# Tuning a minibinder against a Planctomycetaceae protein

The target was a carboxypeptidase regulatory-like domain-containing protein from Planctomycetaceae, possibly just one domain of it: MNNGTLKNGSRFSVPSCLLWLALSAIAGCWGGSGALPYERAAVSGTVTWKGSPLESGMIRFVPDTEVIKGQVAGKPVFGRIENGNYQIPADKGPTVGKNRVEITSYRKTGKKRQEEDSVIEEQVQFLPDNYNTNSSLTADVTAGENAINFDL

The starting binder had 71 residues: MKEIRVYEVEKPKGDIVFIFIFEVDEDSKKVKLLDFLGYDKKDEFYDFDDIKGSEEFKKNYEKLLKYLKKL

Modelled complex:
């Protein structure tokens, strides 16, 4: 059963940060060429909605640090919120520094349709847009482990 | 009038689930992709730039556009 791994340069793995440790020892760092350096950290915490745990959702950390030559270091990362809790381990965690935070909770409408070999299902955003599309939520992520809670 | 539409696209036997967020202008019938995310069914989220370039993203995005044109 072939399962869709993302095929784009996500194989980063290959020419990039892993094998080429030996190459980098000789020629220095090739894995970060052309990109600003950044450090990742672990984050975890709680998310409540009107005083109760957010039953399910997603939390997105978007790097929002100093712009250098038109770039912000790091990449957006996601975590799943389940029963009001989320956890993103350090190796997949957000960029150390200031982050803008988006919290979403998509709810299935039950409207779904088969389109070729796929199922398309309509969803609605349960949370107000000021927590996602127009979010003003922020987080200061420090090296190591972070506990960051959101009361919506 | 512009509205936000959210769609999940999944192959039953596939590993990846995509969520696409669109702005739909009901008057002009124009559709604009605002955001997307992809995750495997083990809840690992993929790098945004890596997902965007993938063959699976392209296929699922095109299927969704086909569906939206029927609206």
């Amino acid at each position: 059963m072939n399962n869709g791994t993302l095929k784009n340069g996500s194989r980063f793995s290959v020419p990039s940060c892993l094998l080429w440790l030996a190459l980098s020892a000789i020629a220095g760092c090739w894995g970060g060429s052309g990109a600003l350096p950044y450090e990742r950290a672990a984050v975890s915490g709680t998310v409540t909605w009107k005083g109760s745990p957010l039953e399910s959702g997603m939390i997105r950390f978007v790097p929002d640090t100093e712009v250098i030559k038109g770039q912000v270091a790091g990449k957006p990362v996601f975590g799943r919120i389940e029963n009001g809790n989320y956890q993103i381990p350090a190796d997949k965690g957000p960029t150390v520094g200031k982050n803008r935070v988006e919290i979403t909770s998509y709810r299935k409408t039950g409207k779904k349709r088969q389109e070729e070999d796929s199922v398309i299902e309509e969803q609605v955003q349960f949370l107000p847009d000021n927590y996602n599309t127009n979010s003003s939520l922020t987080a200061d992520v420090t090296a190591g482990e972070n506990a960051i809670n959101f009361d919506l | 009038m512009k509205e936000i539409r959210v769609y999940e696209v999944e192959k039953p036997k596939g590993d990846i689930v995509f969520i696409f967020i669109f702005e739909v202008d009901e008057d002009s019938k124009k559709v604009k992709l605002l955001d997307f995310l992809g995750y495997d069914k083990k809840d690992e989220f993929y790098d945004f730039d890596d997902i965007k370039g993938s063959e699976e993203f392209k296929k699922n995005y095109e299927k969704l556009l086909k569906y939206l044109k029927k609206l």

At the site, the binder's first strand paired through backbone hydrogen bonds with the target's acid-rich strand from Val119 to Gln123. The binder's helix lay near the target's Glu115 to Ile120, while its other strands and a loop reached the target's Tyr106, Met58, Phe78 and Arg80. All structures and binding effects described here came from computer prediction, not laboratory experiments.

## The paired strands

The first step was Arg5Leu/Glu8Lys/Ile19Leu. In the binder, Arg5 had grazed the target's Glu122, Glu8 had hydrogen-bonded to Gln123 while sitting near the like-charged Glu121, and Ile19 had rested on Tyr106. Predicted binding went up, and all three mutations were carried forward. The pose shifted: Lys8 formed a salt bridge with the target's Glu121, Leu19 met Met58, and Tyr7 gained a hydrogen bond to Glu122. Replacing repulsion with attraction plausibly helped, though no mutation was tested alone.

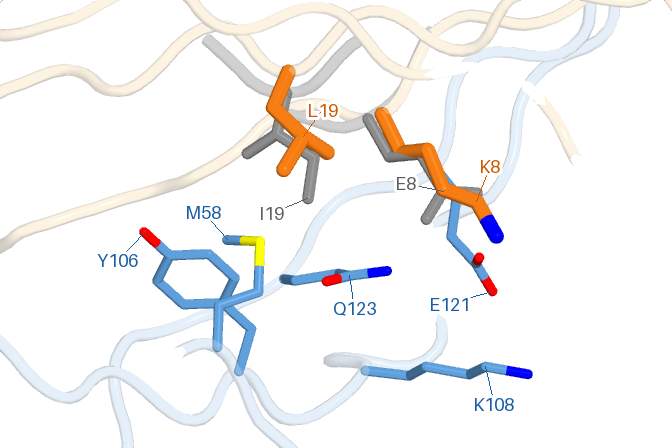
Glu8Lys and Ile19Leu near the target's Met58, Tyr106 and Glu121, with old side chains gray, new ones orange and target residues blue. In every panel, a dashed line is a polar contact in that particular model; the text goes by what most predictions agree on, which may be fewer bonds.

Lys8Asp replaced the binder's salt-bridge partner for the target's Glu121. According to the prediction, this variant bound far worse than the best design so far. Asp8 kept the backbone pairing and hydrogen-bonded to the target's Gln123, but placed a negative charge beside Glu121, the likely cause.

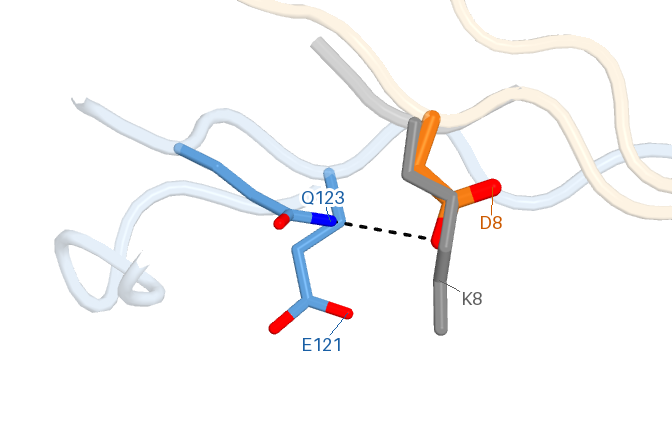
Lys8Asp beside the target's Glu121 and Gln123.

Next came Val6Tyr/Tyr7Asn/Tyr39Gln. Val6 had packed against the target's Tyr106 and Gln123, Tyr7 against Ile120 and Glu122, and Tyr39, on the third strand, had brushed Arg80. In silico, affinity fell sharply. No reliable pose emerged, so crowding at position 6 and the loss of either tyrosine ring remained only possibilities.

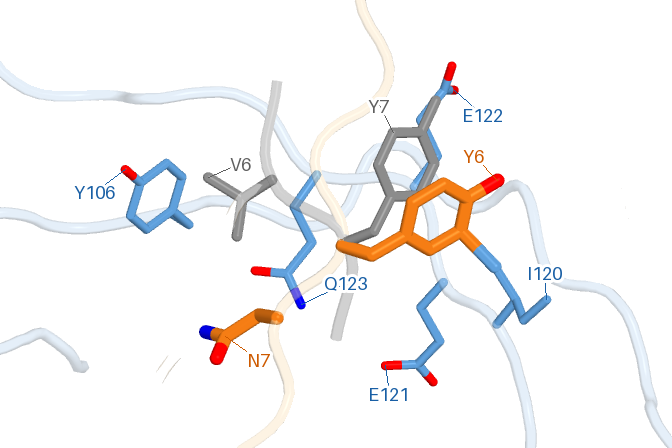
Val6Tyr and Tyr7Asn near the target's Tyr106, Ile120 and Glu122.

Lys8Gln/Phe36Tyr changed the lysine facing the target's Glu121 and a third-strand residue with no steady contact. Had these mutations been made, binding would probably have been about the same, and they were not kept. Gln8 hydrogen-bonded to the target's Gln123, while Tyr36 still found no steady partner. A neutral polar side chain could apparently stand in for lysine, at least in this pair.

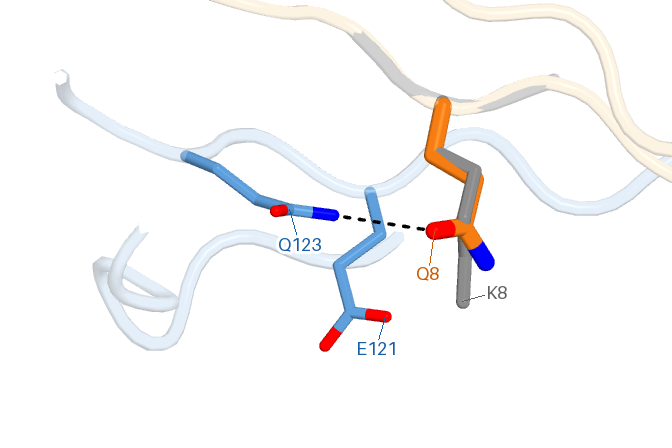
Lys8Gln beside the target's Glu121 and Gln123.

Leu5Ile altered a residue that only skimmed the target's Glu122 to Val124. Modelled binding was essentially flat. Ile5 packed on the target's Glu122, and salt bridges were gained and lost elsewhere, suggesting little preference between these similar hydrophobic side chains.

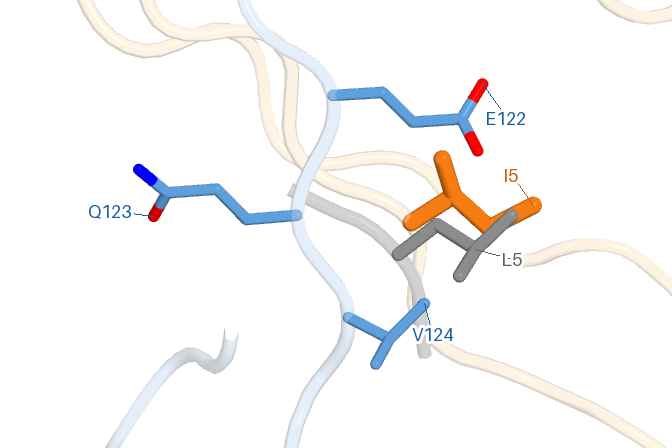
Leu5Ile near the target's Glu122 and Val124, with the old binder laid onto the new pose.

In Tyr7Leu/Glu10Asp, the tyrosine had covered the target's Ile120 and hydrogen-bonded to Glu122, and the glutamate had paired with Val119 through its backbone. The variant was predicted to bind worse than the best design so far. Leu7 still packed and Asp10 still paired, but leucine cannot offer a side-chain hydrogen bond. The binder's Lys8 salt bridge and Val9 packing also disappeared, so the strand may have sat less snugly.

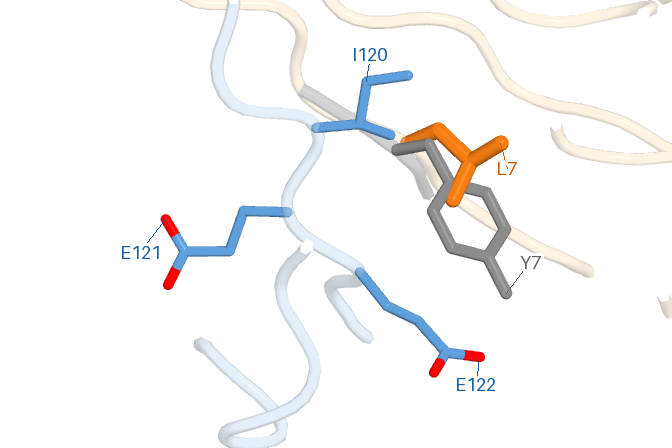
Tyr7Leu against the target's Ile120 and Glu122.

## The first strand and its loop

Val9Tyr/Lys11Pro/Glu44Trp replaced a valine resting on the target's Ile120 and residues salt-bridged to Asp117 and Lys92. Computed affinity dropped steeply, and the complex could not be placed with confidence. Added bulk, proline's restricted backbone or the lost charges could each have contributed.

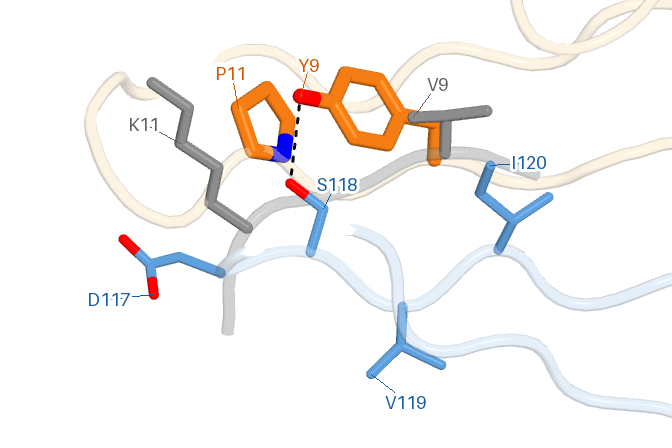
Val9Tyr and Lys11Pro near the target's Asp117 and Ile120.

Lys8Met exchanged the lysine paired with the target's Glu121 for an uncharged chain of similar length. This would probably have compromised binding severely. Met8 packed on Glu121 and kept the backbone bond, but offered no polar partner to that residue or the target's Gln123, suggesting that length alone was insufficient.

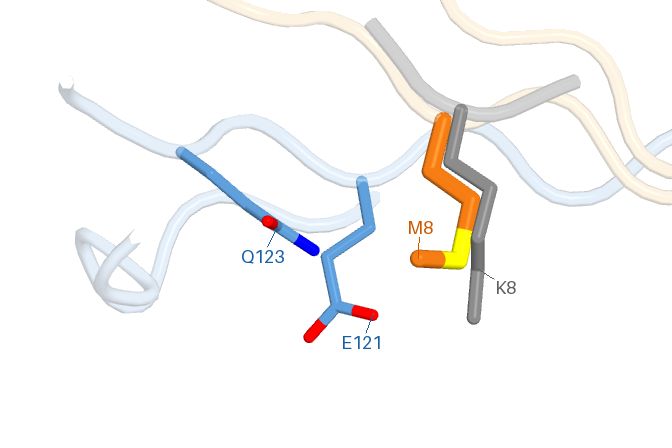
Lys8Met beside the target's Glu121 and Gln123, with the old binder laid onto the new pose.

Lys8Leu put a branched side chain at the same salt-bridging position. Predicted binding went far down. Leu8 retained only the backbone bond to the target's Glu121. Together with the glutamine and methionine results, this suggested that the position needed a polar group without negative charge.

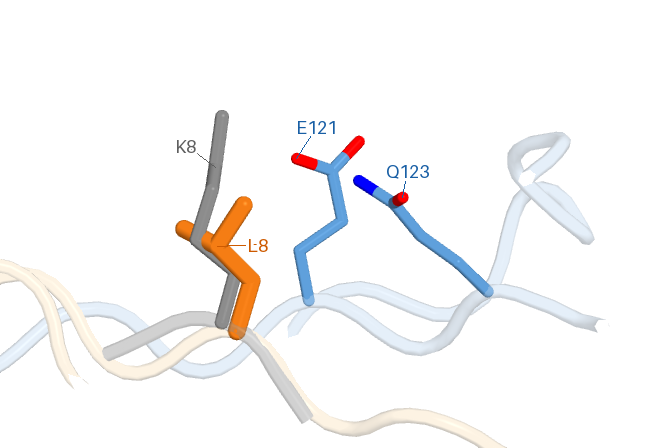
Lys8Leu beside the target's Glu121 and Gln123.

Lys11Glu reversed the charge of the loop residue salt-bridged to the target's Asp117. By the prediction, it bound about as well as the best design so far. Glu11 packed on the target's Asp117 and Ser118 despite the like charge, and the binder's Asn60 gained a hydrogen bond to Ser118. The Lys8 salt bridge vanished too, so neither bridge seemed indispensable, and a loop may accommodate repulsion more easily than a paired strand.

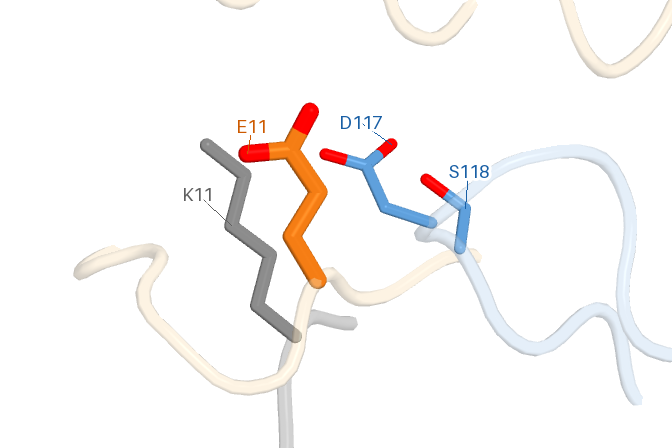
Lys11Glu near the target's Asp117 and Ser118.

## The helix and the sheet

Pro12Tyr/Leu37Asp/Lys63Val spanned loop, sheet and helix. Pro12 had lightly touched the target's Asp117 and Val119, Leu37 had packed on Met58 and Phe78, and Lys63 on Glu116. In silico, affinity was much lower, and no dependable pose was found. A charge against the hydrophobic Met58 and Phe78 was a plausible culprit, but was never isolated.

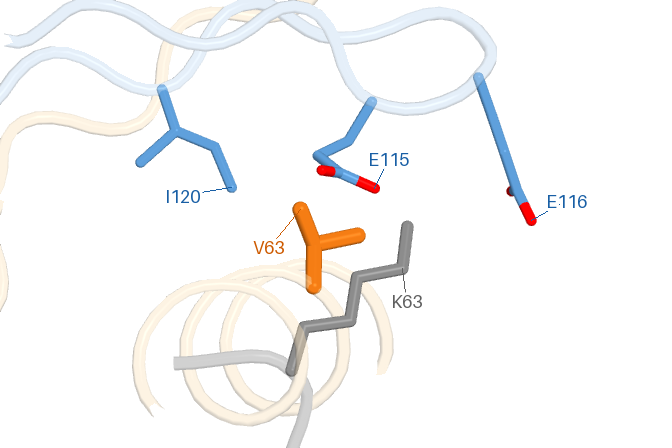
Lys63Val near the target's Glu115 and Glu116, with the variant laid onto the earlier design's pose.

Leu5Ala/Tyr67Phe trimmed a leucine grazing the target's Glu122 to Val124 and a helix tyrosine lying on Arg113. These mutations would probably have weakened binding. Phe67 packed on the target's Arg113 and Ile120, whereas Ala5 lost steady contact and the binder's Tyr7 lost its hydrogen bond to Glu122. A looser strand could explain this, though the missing hydroxyl might also have mattered.

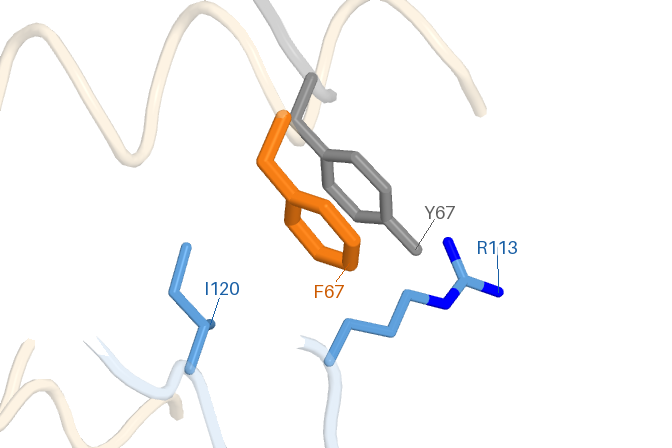
Tyr67Phe against the target's Arg113 and Ile120, with the old binder laid onto the new pose.

Lys8Leu/Glu10Asp/Tyr39Arg changed residues paired with the target's Glu121 and Val119, plus the tyrosine brushing Arg80. Modelled binding was far down, with no trustworthy pose. Lys8Leu had been very costly by itself, so little could be inferred about the other mutations.

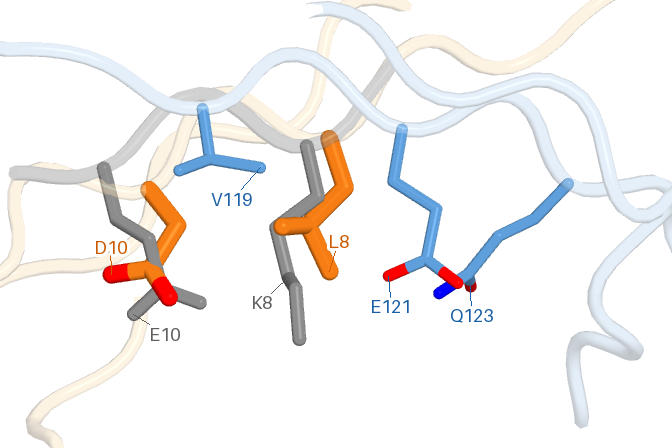
Lys8Leu and Glu10Asp near the target's Val119, Glu121 and Gln123.

Lys11His/Tyr39Lys replaced the binder's contacts with the target's Asp117 and Arg80. The variant was predicted to bind far worse than the best design so far. The pose shifted, with His11 hydrogen-bonding to Asp117 and Lys39 making no steady contact. Since position 11 had tolerated glutamate, suspicion fell on losing the ring at 39 or adding positive charge near the target's Arg80.

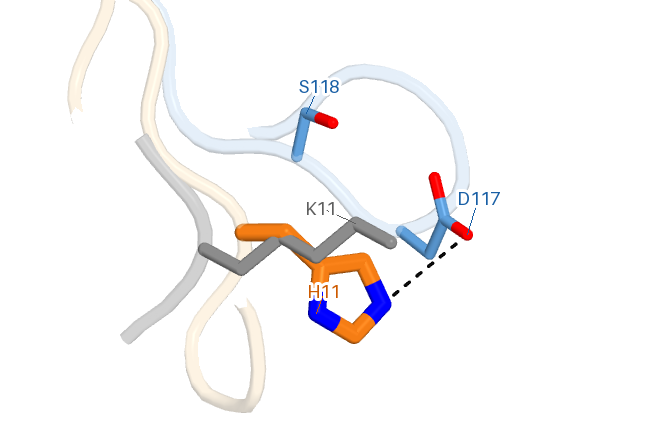
Lys11His near the target's Asp117 and Ser118.

## Along the face of the sheet

Val6Ala shortened a side chain packed against the target's Tyr106 and Gln123. Computed affinity rose, and this became the best design so far. Ala6 kept the Tyr106 contact and the backbone bond to Gln123, but no longer packed on Gln123. A smaller residue may have eased the strand pairing, although the contacts did not explain the gain.

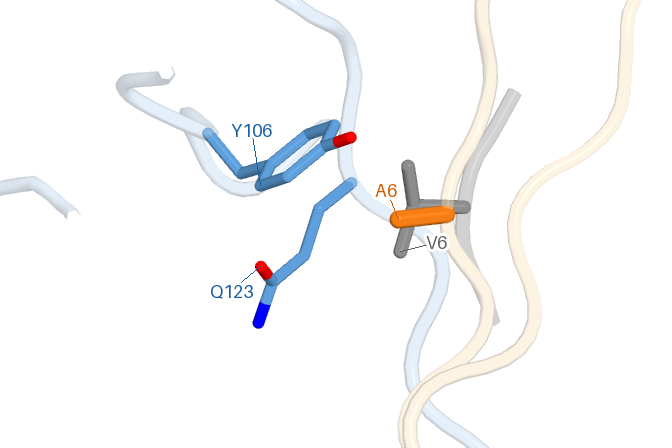
Val6Ala beside the target's Tyr106 and Gln123.

Leu5Tyr/Lys11Asn changed a leucine now packed on the target's Val124 and the lysine bridging to Asp117. Binding would probably have been largely unaffected, and the pair was not kept. Tyr5 covered the target's Glu122 and Val124, and Asn11 hydrogen-bonded to Asp117. Both positions appeared to accept some variety.

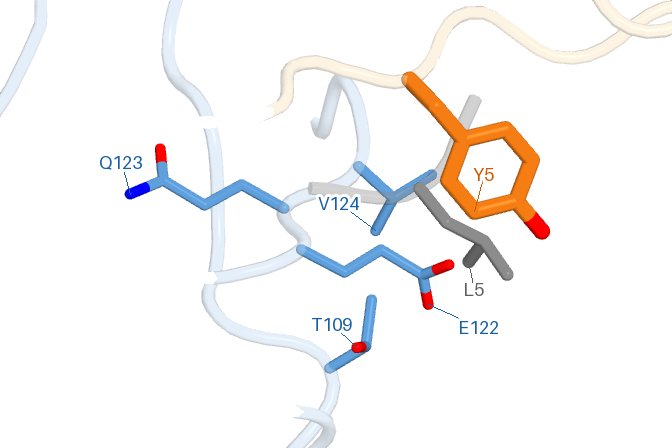
Leu5Tyr near the target's Glu122 and Val124.

In Leu37Val/Lys66Arg, the leucine had rested on the target's Met58 and Phe78, and the helix lysine had packed on Glu115 and salt-bridged to Glu116. Predicted binding went up, and both mutations were kept. Val37 held on to Phe78, Arg66 preserved the bridge, and the pose shifted so that the binder's Phe45 also packed on the target's Arg80. The smaller hydrophobic residue may have let the sheet settle differently, but either mutation could have been responsible.

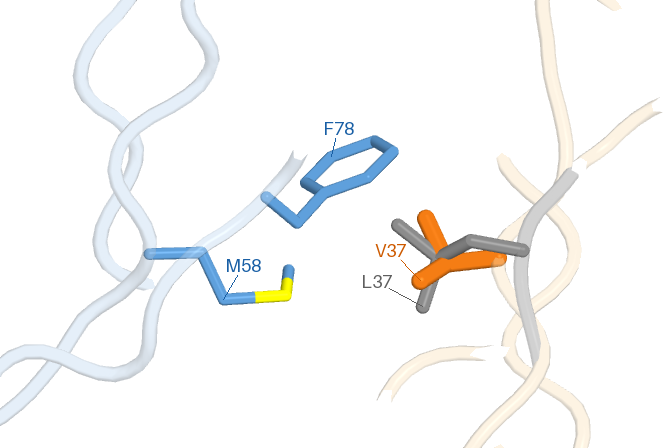
Leu37Val near the target's Met58 and Phe78, with the old binder laid onto the new pose.

## The complete interface

The best design overall carried Arg5Leu/Val6Ala/Glu8Lys/Ile19Leu/Leu37Val/Lys66Arg and was predicted to bind far better than the start, with a confidently modelled interface: MKEILAYKVEKPKGDIVFLFIFEVDEDSKKVKLLDFVGYDKKDEFYDFDDIKGSEEFKKNYEKLLRYLKKL

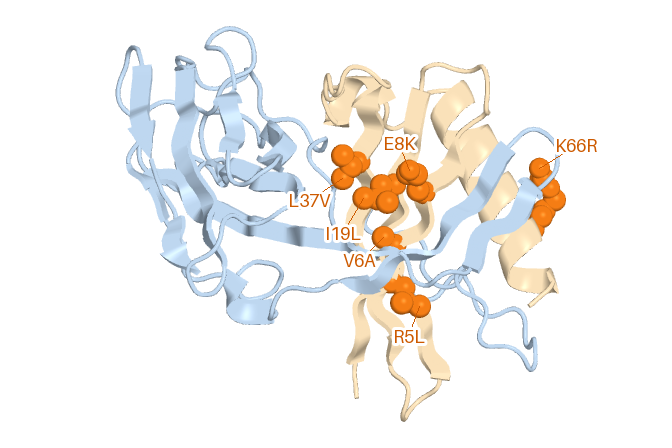
The whole final complex, with the target pale blue, the binder pale orange and side chains that differ from the start as orange spheres.

The predictions favored a binder strand paired along the target's Val119 to Gln125. Position 8, facing the target's Glu121, did best with lysine and appeared to tolerate glutamine. Binder position 6 favored a small alanine against the target's Tyr106. Tyr7 and Val9 covered the target's Ile120, and position 5 seemed to need more bulk than alanine. Position 11 was more permissive.

Around that strand, the favored design set hydrophobic Val37 and Phase-packed aromatic Phe45 against the target's Phe78, and positive helix residues Lys63, Arg66 and Lys70 against the target's Glu115 to Asp117. The predictions argued most clearly against aspartate or a nonpolar side chain at binder position 8. They also counselled caution in replacing the binder's Tyr7 or Tyr39, or putting a charge at 37, although those mutations were only tried in combination.